# Side-chain swaps in a nanobody against a SufE family protein

The starting design was a 115-residue nanobody that sat against a largely helical face of its target, a SufE family protein. All structures and binding outcomes here were computed, and none was tested by experiment.

Target sequence: MTVEAPSSTIEEVIADLEEGFSLFDDWEDRYRYLMDMGRELPVLTPEEKVEANLVPGCQSRVWFVPTRDGDRLFFRINSDAAIVQGLMALVLRVFNGRTAEEIREADPNFLQRLGLGEHISLSRRNGVASVLARIQAAARG

Starting nanobody: QLQLVESGGGLVQAGGSMRLSCAASRNVDFKLVGWHRQAPGKQRELVAKIYYGEPSYADSVKGRFTISRDNTKNTVYLQMNSLKVEDTAVYYCAAVLSTTYSAYWGQGTQVTVSS

Residues are numbered sequentially along each chain, with no antibody scheme. The target's Leu23 and Phe24 formed a hydrophobic patch, covered by Leu32 of the nanobody's CDR1, with framework residues His36 and Trp105 alongside. The binder's Tyr51 in CDR2 and Val96 and Tyr101 in CDR3 gathered around target Tyr33. Acidic residues lay nearby: target Asp25 and Asp29 paired with binder Lys49, and target Asp36 met binder Lys31, Tyr51 and Tyr52.

Each variant was built on the best design so far, the current lead, and compared with it. At first, that was the starting design.

## K31P

Swapping the binder's Lys31 for proline was predicted to impair binding. The lysine had formed a salt bridge with target Asp36. Proline has no charge and restricts the backbone, and either could have mattered, but the variant could not be placed reliably enough to tell.

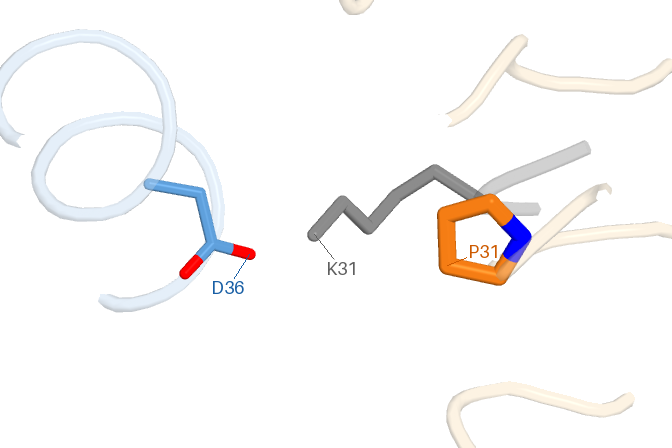
The K31P swap beside target Asp36, with the old side chain in gray, the new one in orange and the target in blue. The close-ups each come from a single predicted structure, whose polar contacts are dashed; the discussion ignores those that don't recur across predictions.

## Y51H

Histidine in place of the binder's Tyr51 was predicted to impair binding. The tyrosine had rested against the target's Phe24, Asp29, Arg32 and Tyr33, hydrogen bonding to Asp36 and the Tyr33 backbone. No dependable model of the new complex emerged, though a smaller, more polar ring plausibly filled that space less well.

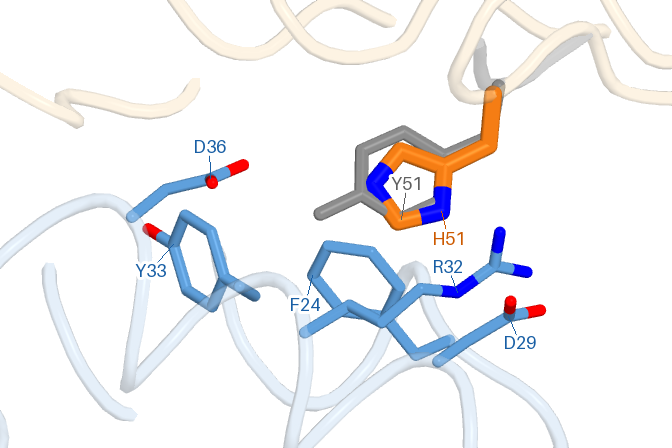
Y51H among target Phe24, Asp29, Arg32, Tyr33 and Asp36.

## Y51W/Y101F

Together, Y51W and Y101F left predicted binding about the same, and neither was kept. Binder Trp51 lay against the same target residues as the tyrosine, without its hydrogen bonds. Binder Phe101 lost the bond to the backbone of target Asp36 but retained its packing and also reached target Arg93. This suggested that packing mattered more than the hydroxyl groups, although one swap could have masked the other.

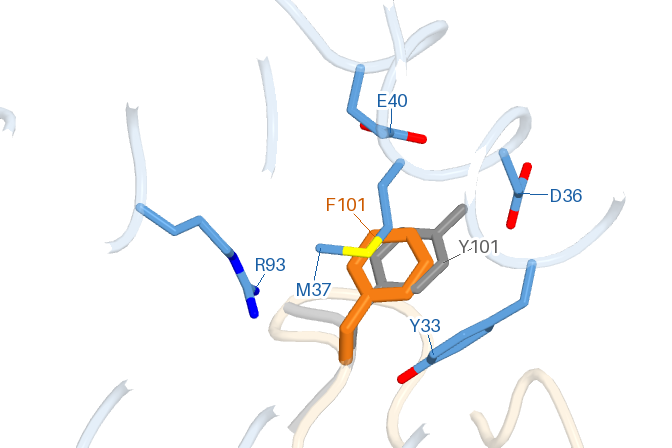
Y101F with target Tyr33, Asp36, Met37, Glu40 and Arg93.

## Y51D

An aspartate at binder position 51 was predicted to impair binding, and left the nanobody's placement uncertain. A likely reason was that it removed the ring's broad contact surface while bringing negative charge toward the target's Asp29 and Asp36.

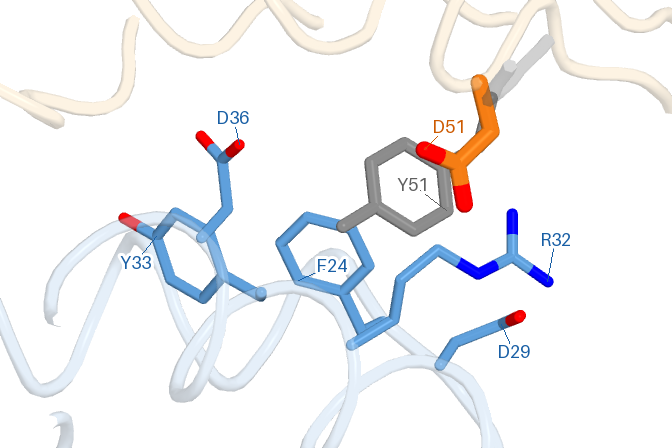
Y51D shown with target Phe24, Asp29, Arg32, Tyr33 and Asp36.

## K31L

Replacing the binder's Lys31 with leucine made little difference to predicted binding, so the lysine stayed. The salt bridge to target Asp36 gave way to packing against target Tyr33. In this setting the charge appeared dispensable, perhaps because the new hydrophobic contact compensated.

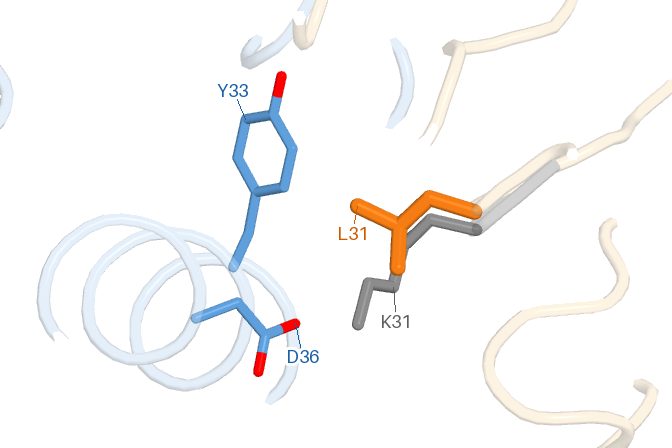
K31L next to target Tyr33 and Asp36.

## Y51M

With methionine at binder position 51, predicted binding was essentially unchanged, and the starting design remained the current lead. Methionine still touched the target's Phe24, Asp29 and Tyr33, but gave up the Arg32 contact and the tyrosine's hydrogen bonds. Elsewhere, binder Lys31 gained a salt bridge to target Glu40. A long, flexible, nonpolar side chain could apparently stand in for the ring.

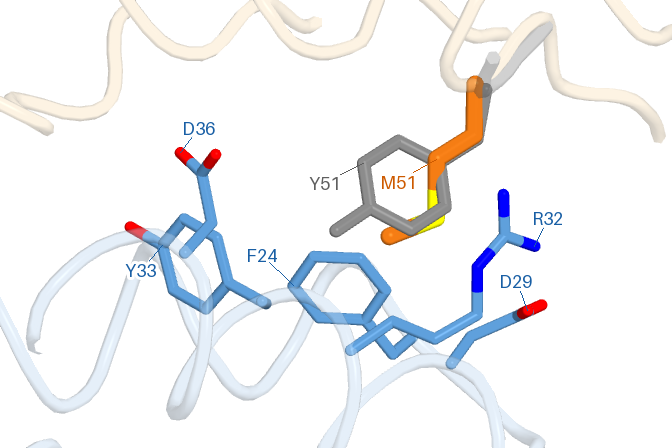
Y51M amid target Phe24, Asp29, Arg32, Tyr33 and Asp36.

## Y52R

Changing the binder's Tyr52 to arginine was predicted to improve binding, and this variant became the current lead. The tyrosine's hydrogen bond to target Asp36 was replaced by a salt bridge, while packing against target Arg32 persisted. Around it, binder Lys31 paired with target Glu40 and binder Tyr51 bonded to the backbone of target Arg32, although binder Tyr101 lost some contact.

The new arginine also lay close to the target's positively charged Arg32 and Arg39. Its attraction to target Asp36, together with the neighboring gains, presumably outweighed that repulsion.

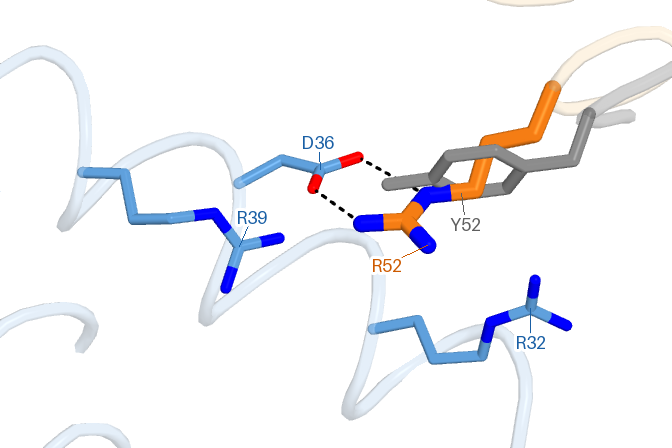
Y52R with target Arg32, Asp36 and Arg39.

## Y51I

On the new lead, isoleucine at binder position 51 was predicted to impair binding severely. It touched the target's Phe24 and Asp29 but no longer reached Arg32 or Tyr33, and the hydrogen bonds disappeared. Methionine had been tolerated without those bonds, albeit in the starting design. Shape was therefore the likelier problem, since isoleucine branches close to the backbone and has a shorter reach.

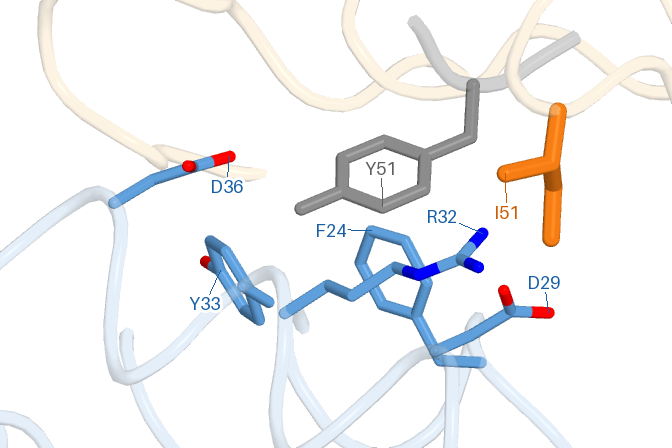
Y51I and target Phe24, Asp29, Arg32, Tyr33 and Asp36.

## L32F/S102H

The combination of L32F in CDR1 and S102H in CDR3 was predicted to improve binding, and both joined Arg52 in the current lead. Binder Phe32 covered target Leu23 and Phe24, as leucine had. Binder His102 preserved the serine's hydrogen bond to target Asp16 and added packing against it, while binder His36 gained a bond to the backbone of target Leu23. Because the swaps came together, neither could be credited alone.

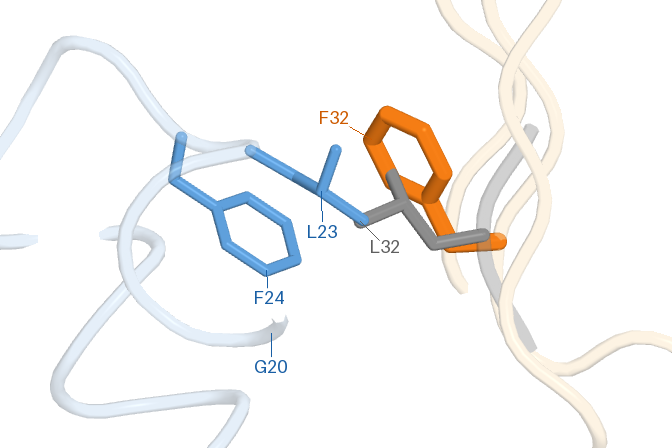
L32F near target Gly20, Leu23 and Phe24.

## F32V

Trimming the binder's Phe32 to valine was predicted to improve binding, so valine was carried forward with Arg52 and His102. The smaller side chain still contacted target Leu23 and Phe24. Binder Lys31 now leaned on target Tyr33, and binder His36 moved its hydrogen bond from the backbone of target Leu23 to that of Ser22, against which it also packed. A compact hydrophobic residue may have let its neighbors settle more favorably, even though binder Trp105 lost touch with target Leu23.

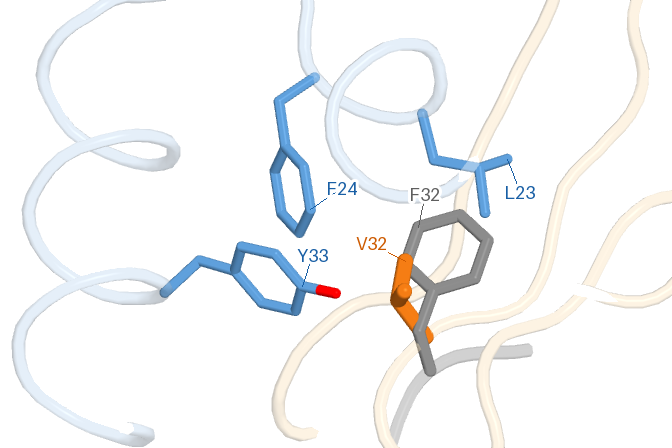
F32V beside target Leu23, Phe24 and Tyr33.

## T100L

Leucine in place of the binder's Thr100 was predicted to impair binding sharply. This CDR3 residue had used its backbone to hydrogen bond with target Arg93, which the leucine only grazed. Binder Val96 also came away from target Gly20, and binder His36 stopped packing against target Ser22. Since leucine has the same backbone atoms, the swap probably acted by shifting the loop.

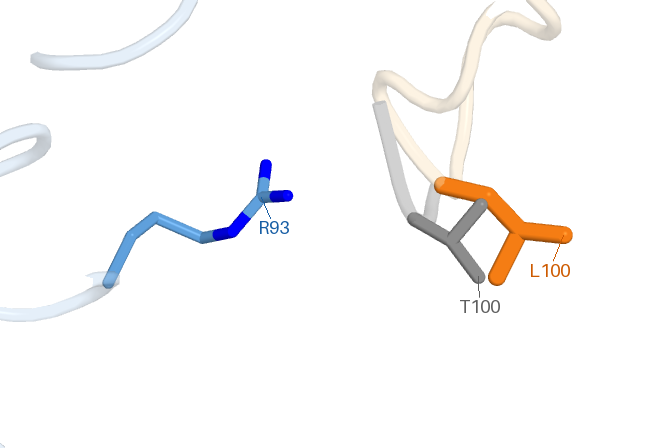
T100L opposite target Arg93.

## V32D/R52Y

A variant pairing V32D with the reversion R52Y was predicted to impair binding greatly, and it had no trustworthy docked arrangement. Aspartate would have put a charge against the target's hydrophobic Leu23 and Phe24, while tyrosine could not keep the salt bridge to target Asp36. Both were plausible costs, but their shares could not be separated.

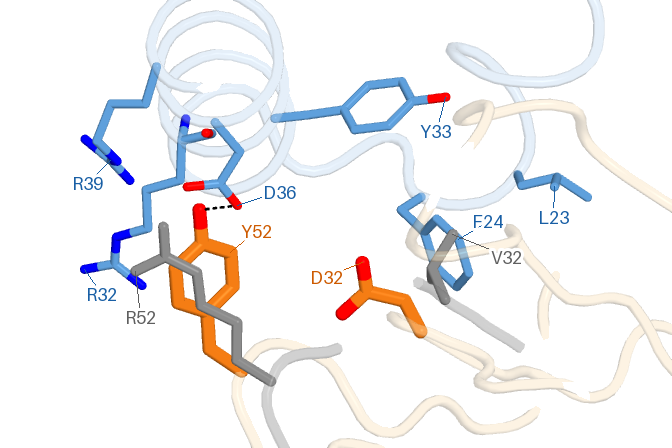
V32D/R52Y with target Leu23, Phe24, Arg32, Tyr33, Asp36 and Arg39.

## K31P alongside Val32, Arg52 and His102

Proline at binder position 31, now tried in the current lead, was predicted to impair binding markedly. Here the lysine had packed against target Tyr33 and formed salt bridges with target Asp36 and Glu40. Proline made no consistent contact with the target, and binder His36 lost its hold on target Ser22. Given that leucine had earlier been tolerated, the damage probably came from losing contacts without replacement, perhaps with some distortion of CDR1.

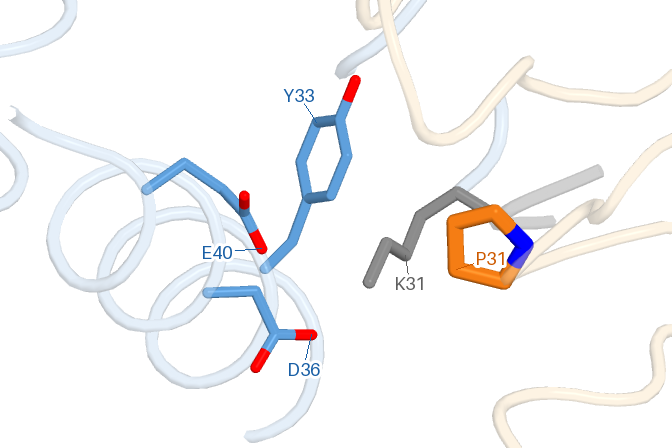
K31P near target Tyr33, Asp36 and Glu40.

## K31P/R52Y

Combining K31P with R52Y was predicted to impair binding heavily. The complex could not be modelled with confidence, but the swaps removed the positive side chains that had paired with target Asp36. Proline alone had already been very costly, so this variant said little about the reversion.

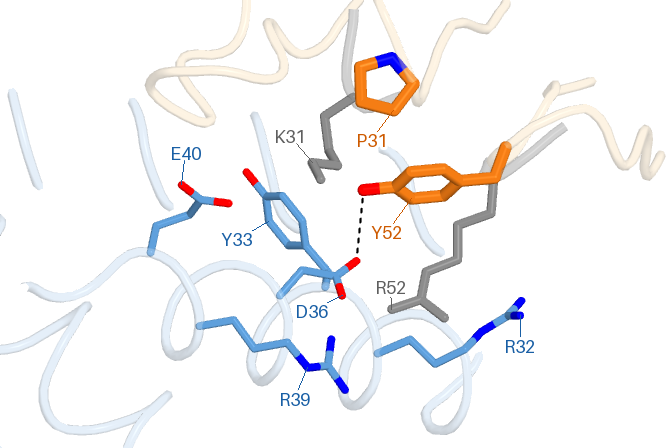
K31P/R52Y with target Arg32, Tyr33, Asp36, Arg39 and Glu40.

## T100Y

Putting tyrosine at binder position 100 was predicted to impair binding substantially. This time the backbone hydrogen bond to target Arg93 survived, so the residue's own contacts did not explain the result. As with leucine, packing was lost between binder Val96 and target Gly20, and between binder His36 and target Ser22. Larger side chains here may have disturbed how the nanobody was seated.

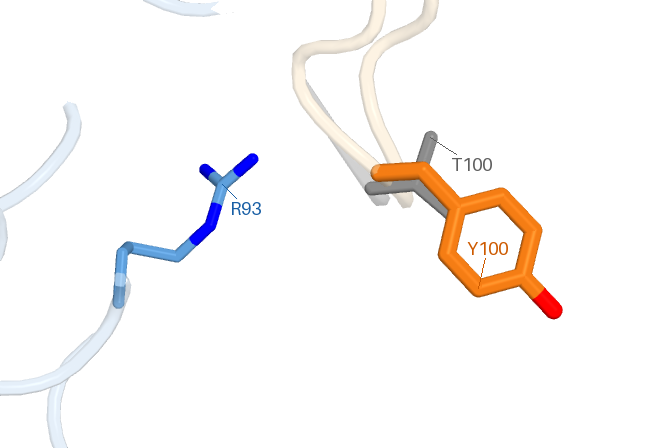
T100Y beside target Arg93.

## K31I/V96I

Isoleucines at binder positions 31 and 96 were predicted to impair binding by a wide margin, and the current lead stood. Binder Ile31 merely rested against target Asp36, without the lysine's salt bridges or its contact with target Tyr33. Binder Ile96 kept the valine's contacts and added target Leu23. Elsewhere, binder Lys49 lost its salt bridge to target Asp26, and binder Tyr101 its hydrogen bond to target Glu40. The polar losses may have outweighed the added packing, but neither swap was tested alone.

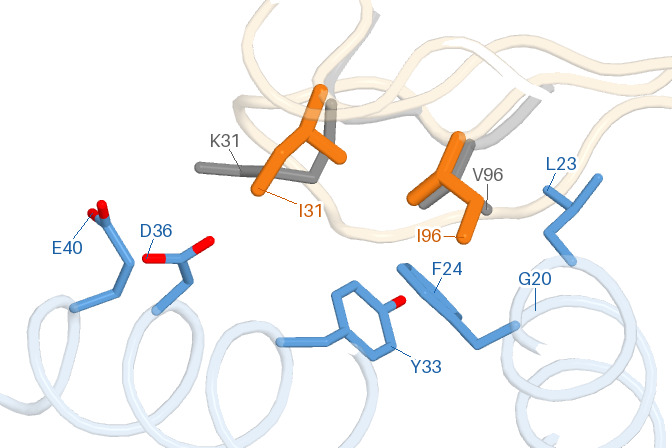
K31I/V96I with target Gly20, Leu23, Phe24, Tyr33, Asp36 and Glu40.

## L32V/Y52R/S102H

The best design overall was the lead that emerged from the F32V swap. It differed from the start by L32V/Y52R/S102H, a combination predicted to improve binding greatly, and its interface was modelled with confidence.

Final nanobody: QLQLVESGGGLVQAGGSMRLSCAASRNVDFKVVGWHRQAPGKQRELVAKIYRGEPSYADSVKGRFTISRDNTKNTVYLQMNSLKVEDTAVYYCAAVLSTTYHAYWGQGTQVTVSS

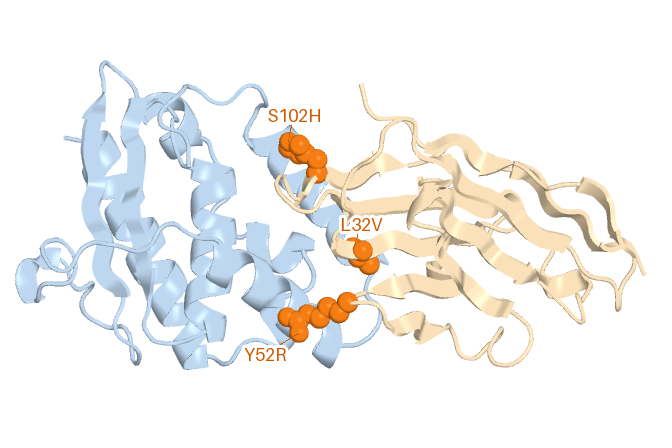
The whole final complex, with the target in pale blue, the binder in pale orange and the L32V/Y52R/S102H side chains as orange spheres.

## What this target wants from a binder

The predictions favored positive charge facing the target's Asp36 and Glu40. Arginine beat tyrosine at binder position 52 despite the like charges nearby. Nothing tried bettered lysine at position 31, although leucine matched it in the starting design.

Against the target's Leu23 and Phe24, they favored a compact hydrophobic residue at binder position 32, with valine ahead of phenylalanine. Binder position 51 appeared to need a largely nonpolar side chain long enough to span target Phe24 and Tyr33, as tyrosine, tryptophan and methionine did. In the binder's CDR3, the preferred design had threonine at 100, an aromatic ring at 101 against target Tyr33 and Met37, and histidine at 102 beside target Asp16, though the histidine's own contribution was never isolated.

The binder residues to avoid, on these predictions, were proline at 31, histidine, aspartate or isoleucine at 51, and bulkier residues such as leucine or tyrosine at 100. Aspartate at 32 and the paired isoleucines at 31 and 96 also looked unfavorable, though that evidence came only from combined swaps.